Reshaping a nanobody against a molybdopterin synthase sulfur carrier

The target was the molybdopterin synthase sulfur carrier subunit from Chloroflexota: MAIVFVPYALRKYCEDKNIVEISGKTLGELIDNLESRYPGTKAHLLEEGSIKPGVAAVVNHTTTRKGLLEKIDDDSEIHFINAVSGGSI

The starting binder was a 123-residue nanobody: QVQLVESGGGLVQAGGSLRLSCAASESAFSSYAMGWFRQAPGPEREFVATISASGGNTYYRNSVKGRFTISRDNAKNTVYLQMNNMKPEDTAVYYCAAEEVLPSLPFSTYYYWGQGTQVTVSS

The predicted pose of the binder on its target:
């Protein structure tokens, strides 16, 4: 199971938890499983089948380059951040 | 601004126990979710445990479940990590973290970090 760090925007859909454990072999599958467990979450992350403009997904400290095809392992750390603030500094 | 100071690190034999403490300087400590992270020799910190501001929700990395317990004392502005049945792979610098959530930045999560405390588990 991956470790999903729940951003503020999703907290009300995730029982106000700051972390949830979600399965998935890819980021796309993980987001589908997140929606199944916590309805309403996917609409904040995806638009027309891709990650929403202005949202970046981070897998194990690296912003995804493969988007929804990014591979996910057990204990992978998943963050969703603002794309404008997602660069290094 | 939150300042965090870890203590309680040291050398422990495999199978032994150690308790880490993290004292916070911020009077609004009770409003922060708190966590423990660790960094072994290598490039990345890894998540260990988190506790909600109220103390009602905890989560652990799978490799430490059943061995480690996070707790907090909001009256003392302190978070704890009880580490039991320790293993050599638990050897790391352990960092306390306070999560700051900014409603104006709904997809941003910021951490305040302590300086770290070394934990070494000998075989």
């Amino acid at each position: 199971m991956a470790i999903v760090f729940v951003p503020y925007a999703l907290r009300k859909y995730c029982e106000d938890k700051n972390i949830v454990e979600i399965s998935g072999k890819t980021l796309g599958e993980l987001i589908d499983n997140l929606e199944s467990r916590y309805p309403g979450t996917k609409a904040h992350l995806l638009e027309e089948g891709s990650i929403k403009p202005g949202v970046a997904a981070v897998v194990n400290h690296t912003t995804t380059r493969k988007g929804l095809l990014e591979k996910i392992d057990d204990d992978s750390e998943i963050h969703f951040i603002n794309a404008v603030s997602g660069g290094s500094i | 601004q939150v300042q965090l100071v870890e203590s309680g690190g040291g050398l422990v034999q495999a199978g032994g126990s150690l308790r880490l403490s993290c004292a916070a300087s911020e009077s609004a400590f009770s409003s922060y979710a708190m966590g423990w992270f660790r960094q072994a020799p290598g490039p990345e910190r890894e998540f260990v445990a988190t506790i909600s501001a109220s103390g009602g929700n905890t989560y652990y990395r799978n490799s430490v479940k059943g061995r480690f317990t996070i707790s907090r004392d909001n009256a003392k502005n302190t978070v704890y990590l009880q580490m039991n049945n320790m293993k050599p792979e638990d050897t790391a610098v352990y960092y306390c973290a306070a999560e700051e959530v900014l409603p104006s930045l709904p997809f941003s999560t910021y951490y305040y970090w302590g300086q770290g405390t070394q934990v070494t588990v000998s075989s």

The site ran from the target's strand residues Ile3, Phe5 and Ile19, past helical Tyr8, Ala9 and Arg11, to a pocket lined by His44, Leu45, Val55 and Phe80 through Asn82. The nanobody covered the first patch with its framework and its CDR2 loop, and the rest with its CDR3 loop. Numbering is sequential along each chain and follows no antibody scheme.

All structures and binding effects described here were computed, not measured. Each variant was compared with the working design, the best one up to that point.

The first variant, Val101Trp/Pro106Val in CDR3, was expected to hurt binding badly. Val101 had rested against target Tyr8, while Pro106 had touched Ala9 and formed backbone hydrogen bonds with Tyr8 and Ala9. The variant could not be placed reliably on the target. Added bulk or the loss of proline's rigidity may have been responsible.

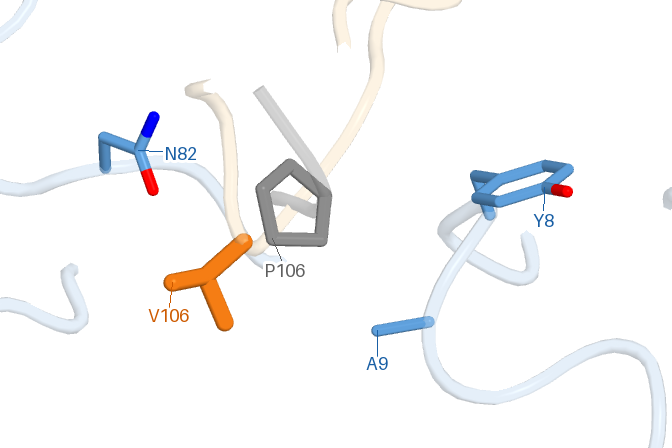
Pro106Val is shown near target Tyr8, Ala9 and Asn82, with the old side chain in gray, the new one in orange and target residues in blue. Only one of the repeated predictions is pictured each time, with dashes for its possible hydrogen bonds; the text counts only contacts that most of the models share.

Pro103Trp, also in CDR3, was expected to hurt. Proline had lain against target Tyr8, a common pairing of its small ring with an aromatic face. Tryptophan offered far more surface but found no lasting contact, perhaps because it could not fit the same space.

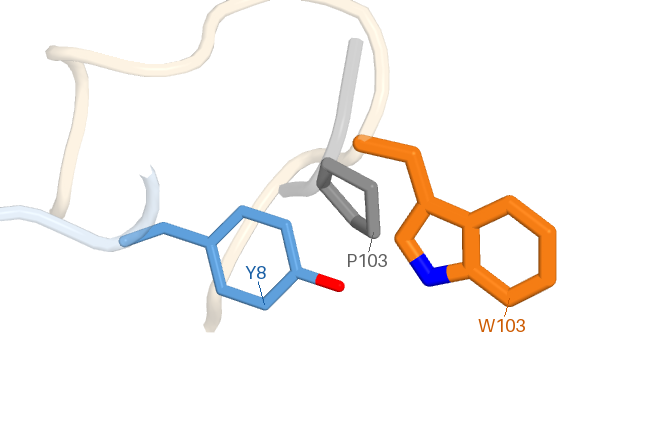
Pro103Trp is shown beside target Tyr8.

Farther along CDR3, Ser108Leu was expected to hurt a great deal. Serine had only grazed target Asn82, yet with leucine no dependable binding arrangement emerged. So light a contact does not explain the loss, though the loop may have needed a small, polar residue here.

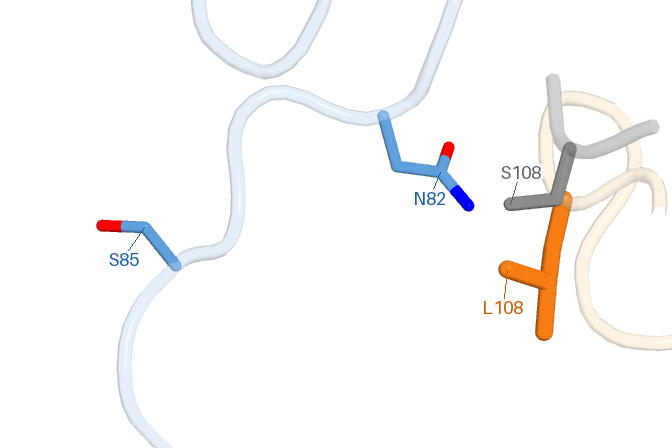
Ser108Leu is shown with target Asn82 and Ser85.

Ala33Gly/Phe107Tyr changed CDR1 and CDR3 together and was expected to hurt. Glycine gave up alanine's faint touch on target Asn18. Tyrosine stayed in the pocket that phenylalanine had filled and hydrogen-bonded to the backbone of target His44, but no longer packed against Ala9, His44 or Leu45. Binder Pro106 also lost its bond to Tyr8 and its packing on Ala9. This variant alone could not assign blame to either swap.

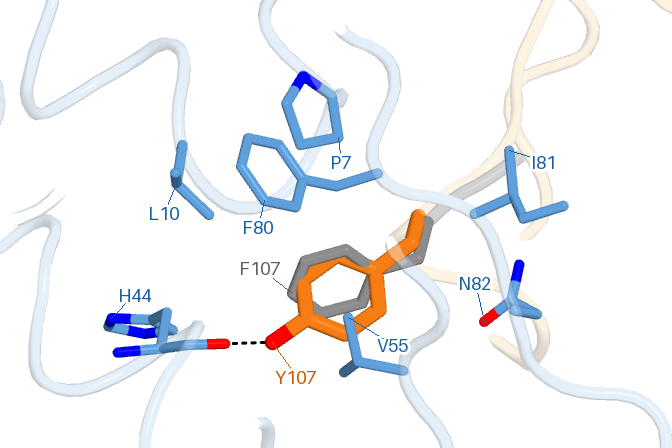
Phe107Tyr is shown among target residues including Pro7, His44, Val55 and Asn82.

The CDR3 swap Glu99Ser was expected to hurt severely. Glutamate had formed a salt bridge with target Arg11, and the variant had no trustworthy placement. Serine lacks both the reach and the negative charge, which suggests that this pairing helped to anchor the loop.

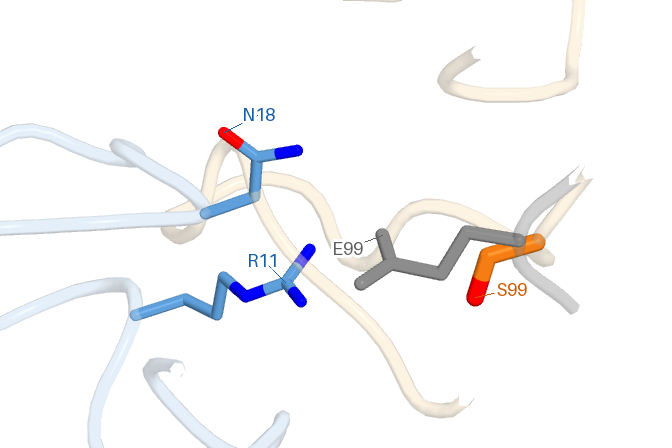
Glu99Ser is laid onto the earlier design's pose, beside target Arg11 and Asn18.

With Pro103Arg in CDR3, the change was expected to hurt. Arginine still leaned on target Tyr8, as proline had, so the contacts offered no clear explanation. One possibility is that proline also held the loop in a useful shape.

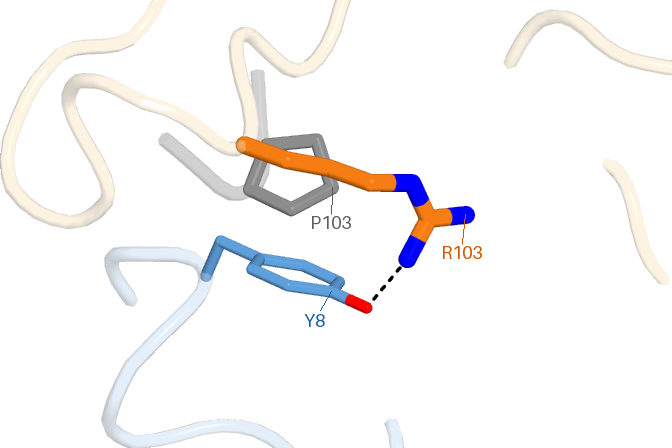
Pro103Arg is shown next to target Tyr8.

Phe107Leu put a smaller hydrophobic residue into CDR3 and was expected to hurt. Leucine kept a backbone hydrogen bond to target Asn82, but its packing shrank to Pro7 and Val55. Binder Leu105 and Ser108 picked up contacts with Asn82, while Pro103 and Pro106 lost their packing on Tyr8 and Ala9. Leucine probably filled too little of a pocket suited to an aromatic ring.

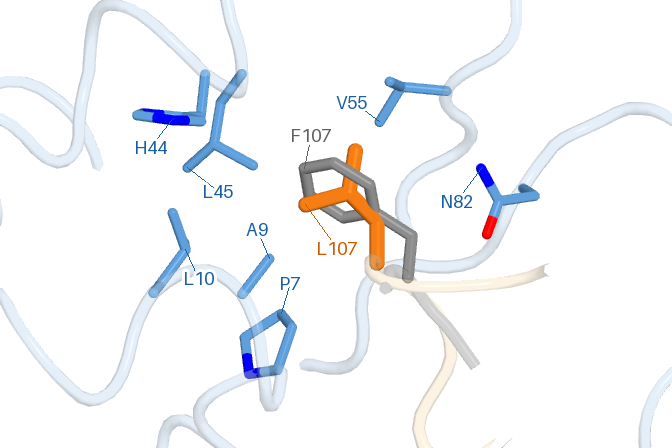
Phe107Leu is shown with target residues including Pro7, Leu45, Val55 and Asn82.

Phe107Tyr, tried by itself in CDR3, was expected to help, and it became the working design. The ring gave up target Pro7 and Phe80 but kept the other pocket contacts, and tyrosine added a hydrogen bond to the backbone of His44. Its hydroxyl thus appeared to have the partner that a buried polar group needs. Binder Leu105 now packed against target Asn82, and Ser108 hydrogen-bonded to it. The comparison also pointed to Ala33Gly as the liability in the earlier pair.

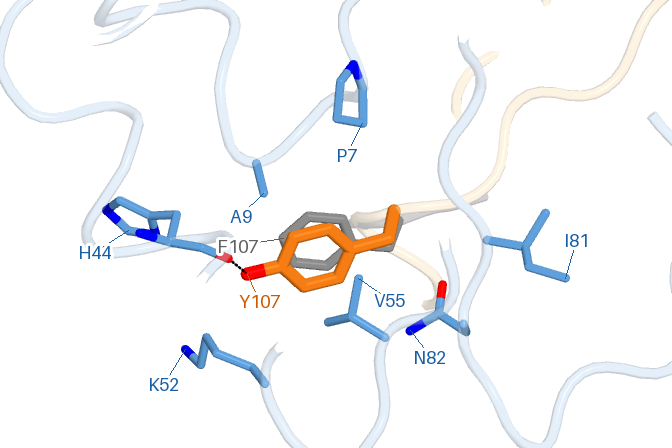
Phe107Tyr is shown with target residues including Ala9, His44, Val55, Ile81 and Asn82.

The CDR3 pair Leu105Asp/Tyr107Phe was expected to hurt. Aspartate traded leucine's packing on target Asn82 for a hydrogen bond to Ser85, and phenylalanine lacked tyrosine's bonds to His44 and Asn82. Binder Pro103, Pro106 and Ser108 lost contacts too. Undoing the tyrosine likely contributed, but the aspartate's share was unclear.

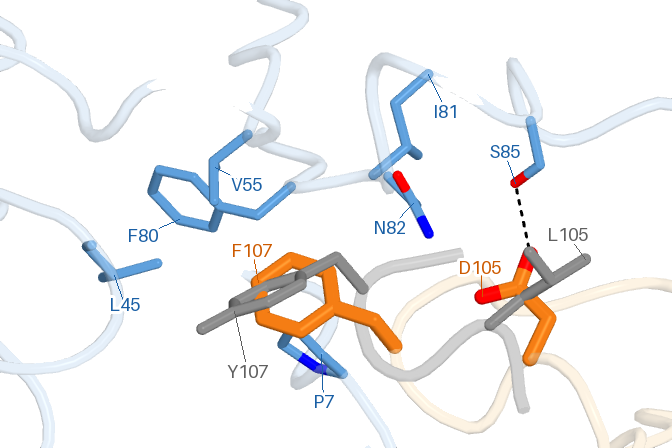
Leu105Asp and Tyr107Phe are shown near target Pro7, Val55, Phe80, Asn82 and Ser85.

Pro103Arg/Tyr107Arg, which added positive charge to CDR3, was expected to hurt greatly. Arg103 left target Tyr8 and merely brushed Ala9, while Arg107 skimmed Ile81, Asn82 and Ser88 instead of filling the pocket. The nanobody shifted, gaining some contacts through Ala33 and Pro106 but breaking the salt bridges from its Arg61 and Lys65 to target Glu77 and Glu21. A charged side chain was plausibly a poor match for the largely hydrophobic pocket.

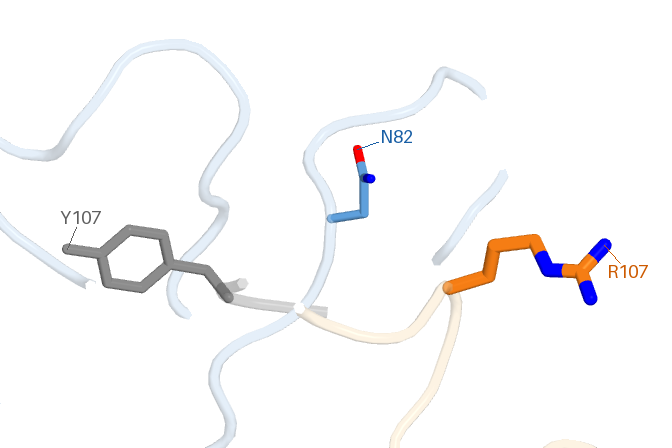
Tyr107Arg is shown by target Asn82, with the old binder laid onto the new pose.

Next came Pro103Asn in CDR3, which was expected to hurt heavily. Where proline had sat against target Tyr8, the small polar replacement left the complex without a convincing arrangement. As with tryptophan and arginine, losing the ring's restraint on the backbone may have mattered.

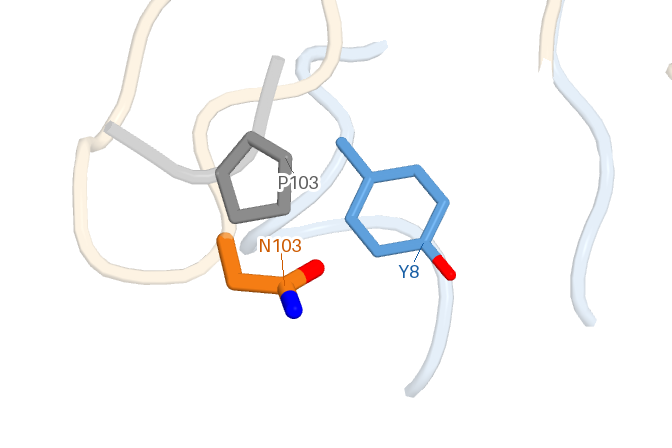
Pro103Asn is shown alongside target Tyr8.

Together, the CDR3 swaps Tyr107Phe/Ser108His were expected to hurt. Phenylalanine occupied the pocket without the hydrogen bond to target His44, and histidine made no stable contact in place of serine's bonds to Asn82. Binder Leu105 also came away from Asn82. A new salt bridge between binder Arg61 and target Asp75 apparently did not compensate.

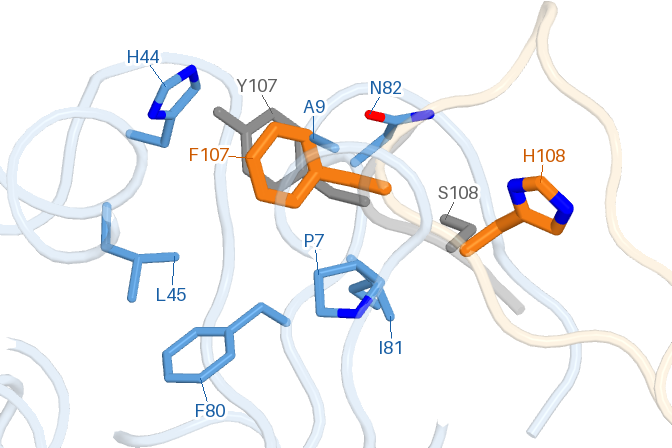
Tyr107Phe and Ser108His are shown among target residues including His44, Phe80 and Asn82.

In CDR2, Tyr59Asp was expected to make little difference, and it was not kept. Tyrosine had touched target Lys17 and Ile19, whereas aspartate reached only Ile19, and binder Tyr107 lost its contact with Leu45. The aromatic ring at position 59 therefore seemed dispensable.

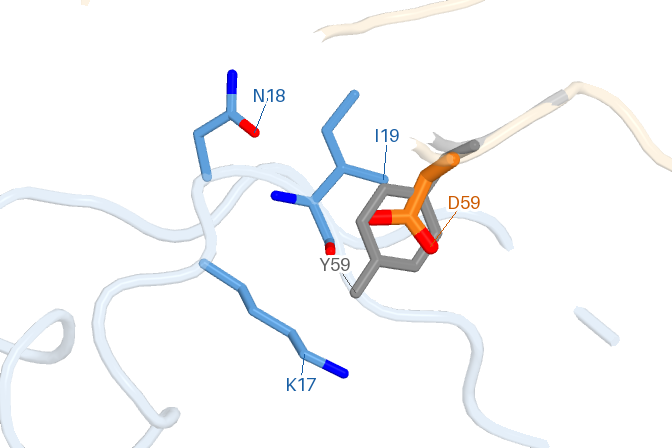
Tyr59Asp is shown with target Lys17, Asn18 and Ile19.

Ala53Pro/Leu105His, in CDR2 and CDR3, was expected to help, and both swaps joined the working design. Position 53 had no consistent target contact before or after, and histidine touched target Asn82 more lightly than leucine had. These contacts do not explain the gain. Proline may have stiffened CDR2, or histidine may have suited a partly exposed spot, but neither was tested alone.

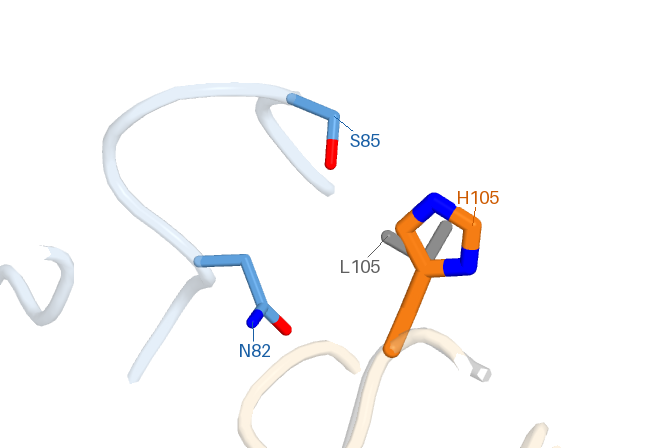
Leu105His is shown near target Asn82 and Ser85.

Ser108Arg in CDR3 was expected to hurt. Serine had used both its backbone and its hydroxyl to hydrogen-bond with target Asn82, while arginine only brushed Pro7, Phe80, Ile81 and Asn82. Binder Asn62, Glu99 and Tyr107 gained contacts, evidently without making up the difference. As with leucine, a larger side chain seemed ill suited to this position.

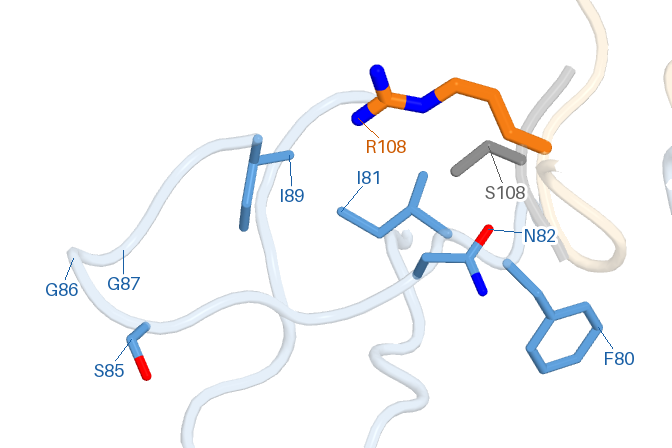
Ser108Arg is shown with target residues including Phe80, Ile81, Asn82 and Ser85.

The swap Pro106Trp, in the same loop, was expected to hurt sharply. Tryptophan kept the packing and backbone bond with target Ala9 but lost the backbone bond with Tyr8. Binder Glu99 lost its hydrogen bond to Asn18, Tyr107 its contact with Leu45, and Ser108 its bond to the Asn82 backbone. Such scattered losses suggest that proline had positioned much of the loop.

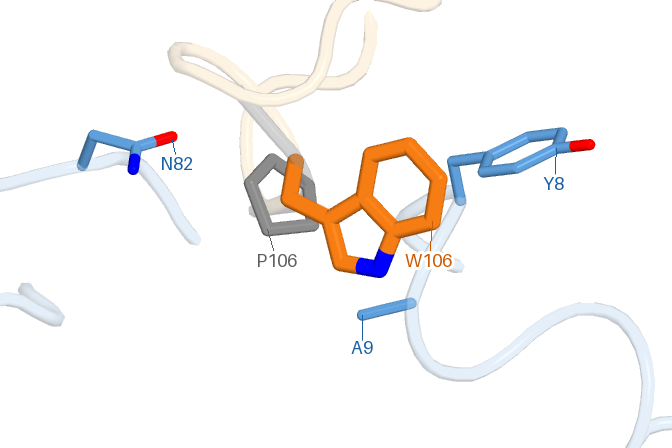
Pro106Trp is shown beside target Tyr8, Ala9 and Asn82.

Thr109Ile in CDR3 was expected to help and was carried forward. Threonine had scarcely reached target Pro7, whereas isoleucine settled against both Phe5 and Pro7, and binder Tyr107 gained contact with Phe80. Isoleucine branches as threonine does but has hydrocarbon in place of the hydroxyl, which probably suited this nonpolar patch.

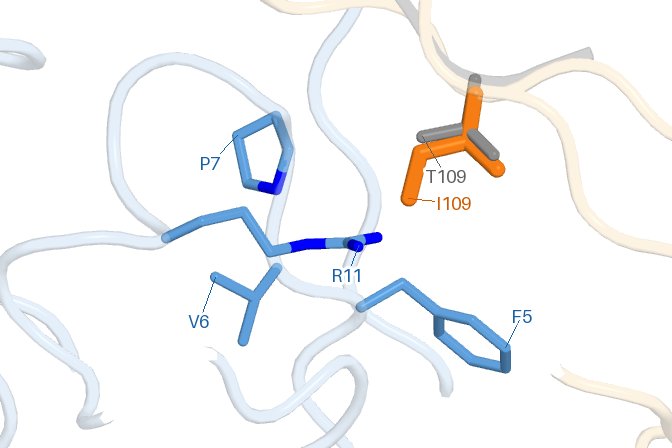
Thr109Ile is shown with target Phe5, Val6, Pro7 and Arg11.

Pro103Lys in CDR3 was expected to hurt badly. Lysine preserved proline's contact with target Tyr8, although binder Tyr107 slipped off Leu45. That small change hardly accounts for so large a drop, which again suggested a role for proline in shaping the loop.

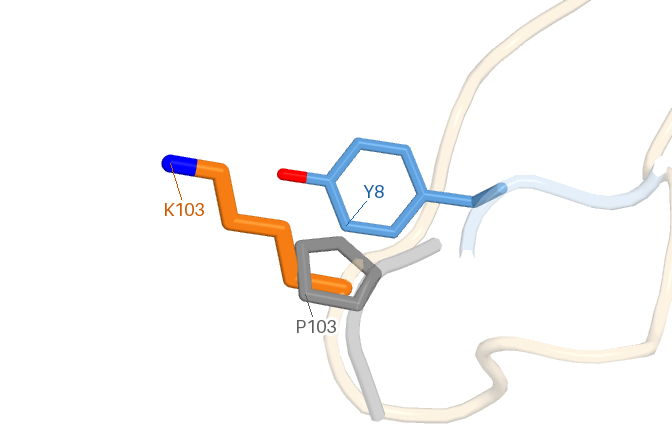
Pro103Lys is shown near target Tyr8.

The best design overall carried Ala53Pro/Leu105His/Phe107Tyr/Thr109Ile. It was predicted to bind far better than the starting nanobody, and its interface was modelled with confidence.

Its sequence was: QVQLVESGGGLVQAGGSLRLSCAASESAFSSYAMGWFRQAPGPEREFVATISPSGGNTYYRNSVKGRFTISRDNAKNTVYLQMNNMKPEDTAVYYCAAEEVLPSHPYSIYYYWGQGTQVTVSS

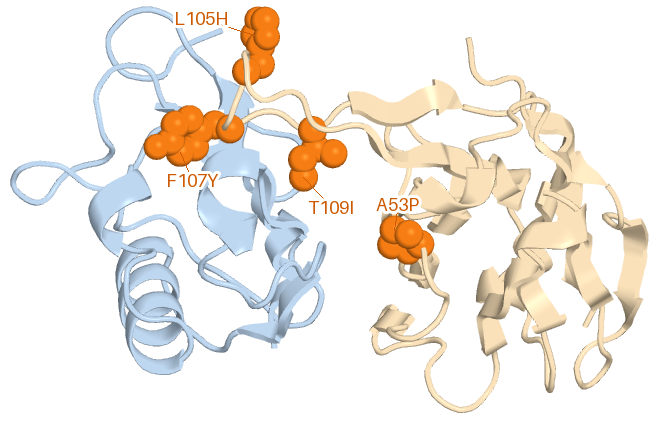
The final complex is shown with the target in pale blue, the binder in pale orange and the side chains that differ from the start as orange spheres.

For this target, the predictions favored a binder whose CDR3 filled the pocket and kept its shape. Binder position 107 did best with an aromatic ring, especially tyrosine, which could also bond to the backbone of target His44. Beside it, they favored a small hydrogen-bonding serine at 108 for target Asn82 and a hydrophobic isoleucine at 109 for Phe5 and Pro7. Along the target's helix, they favored glutamate at binder position 99 opposite Arg11, and prolines at 103 and 106 against Tyr8 and Ala9. Binder Pro53 and His105 were supported only as a pair.

Outside CDR3, binder Phe37 and Phe47 covered the hydrophobic strand surface, while Arg61 and Lys65 paired with target Glu77 and Glu21, though none of these was varied. Position 59 tolerated losing its ring. The predictions argued against replacing either CDR3 proline, removing the acid at 99, enlarging 108, putting leucine or arginine at 107 and, at least alongside Tyr107, trimming position 33 to glycine.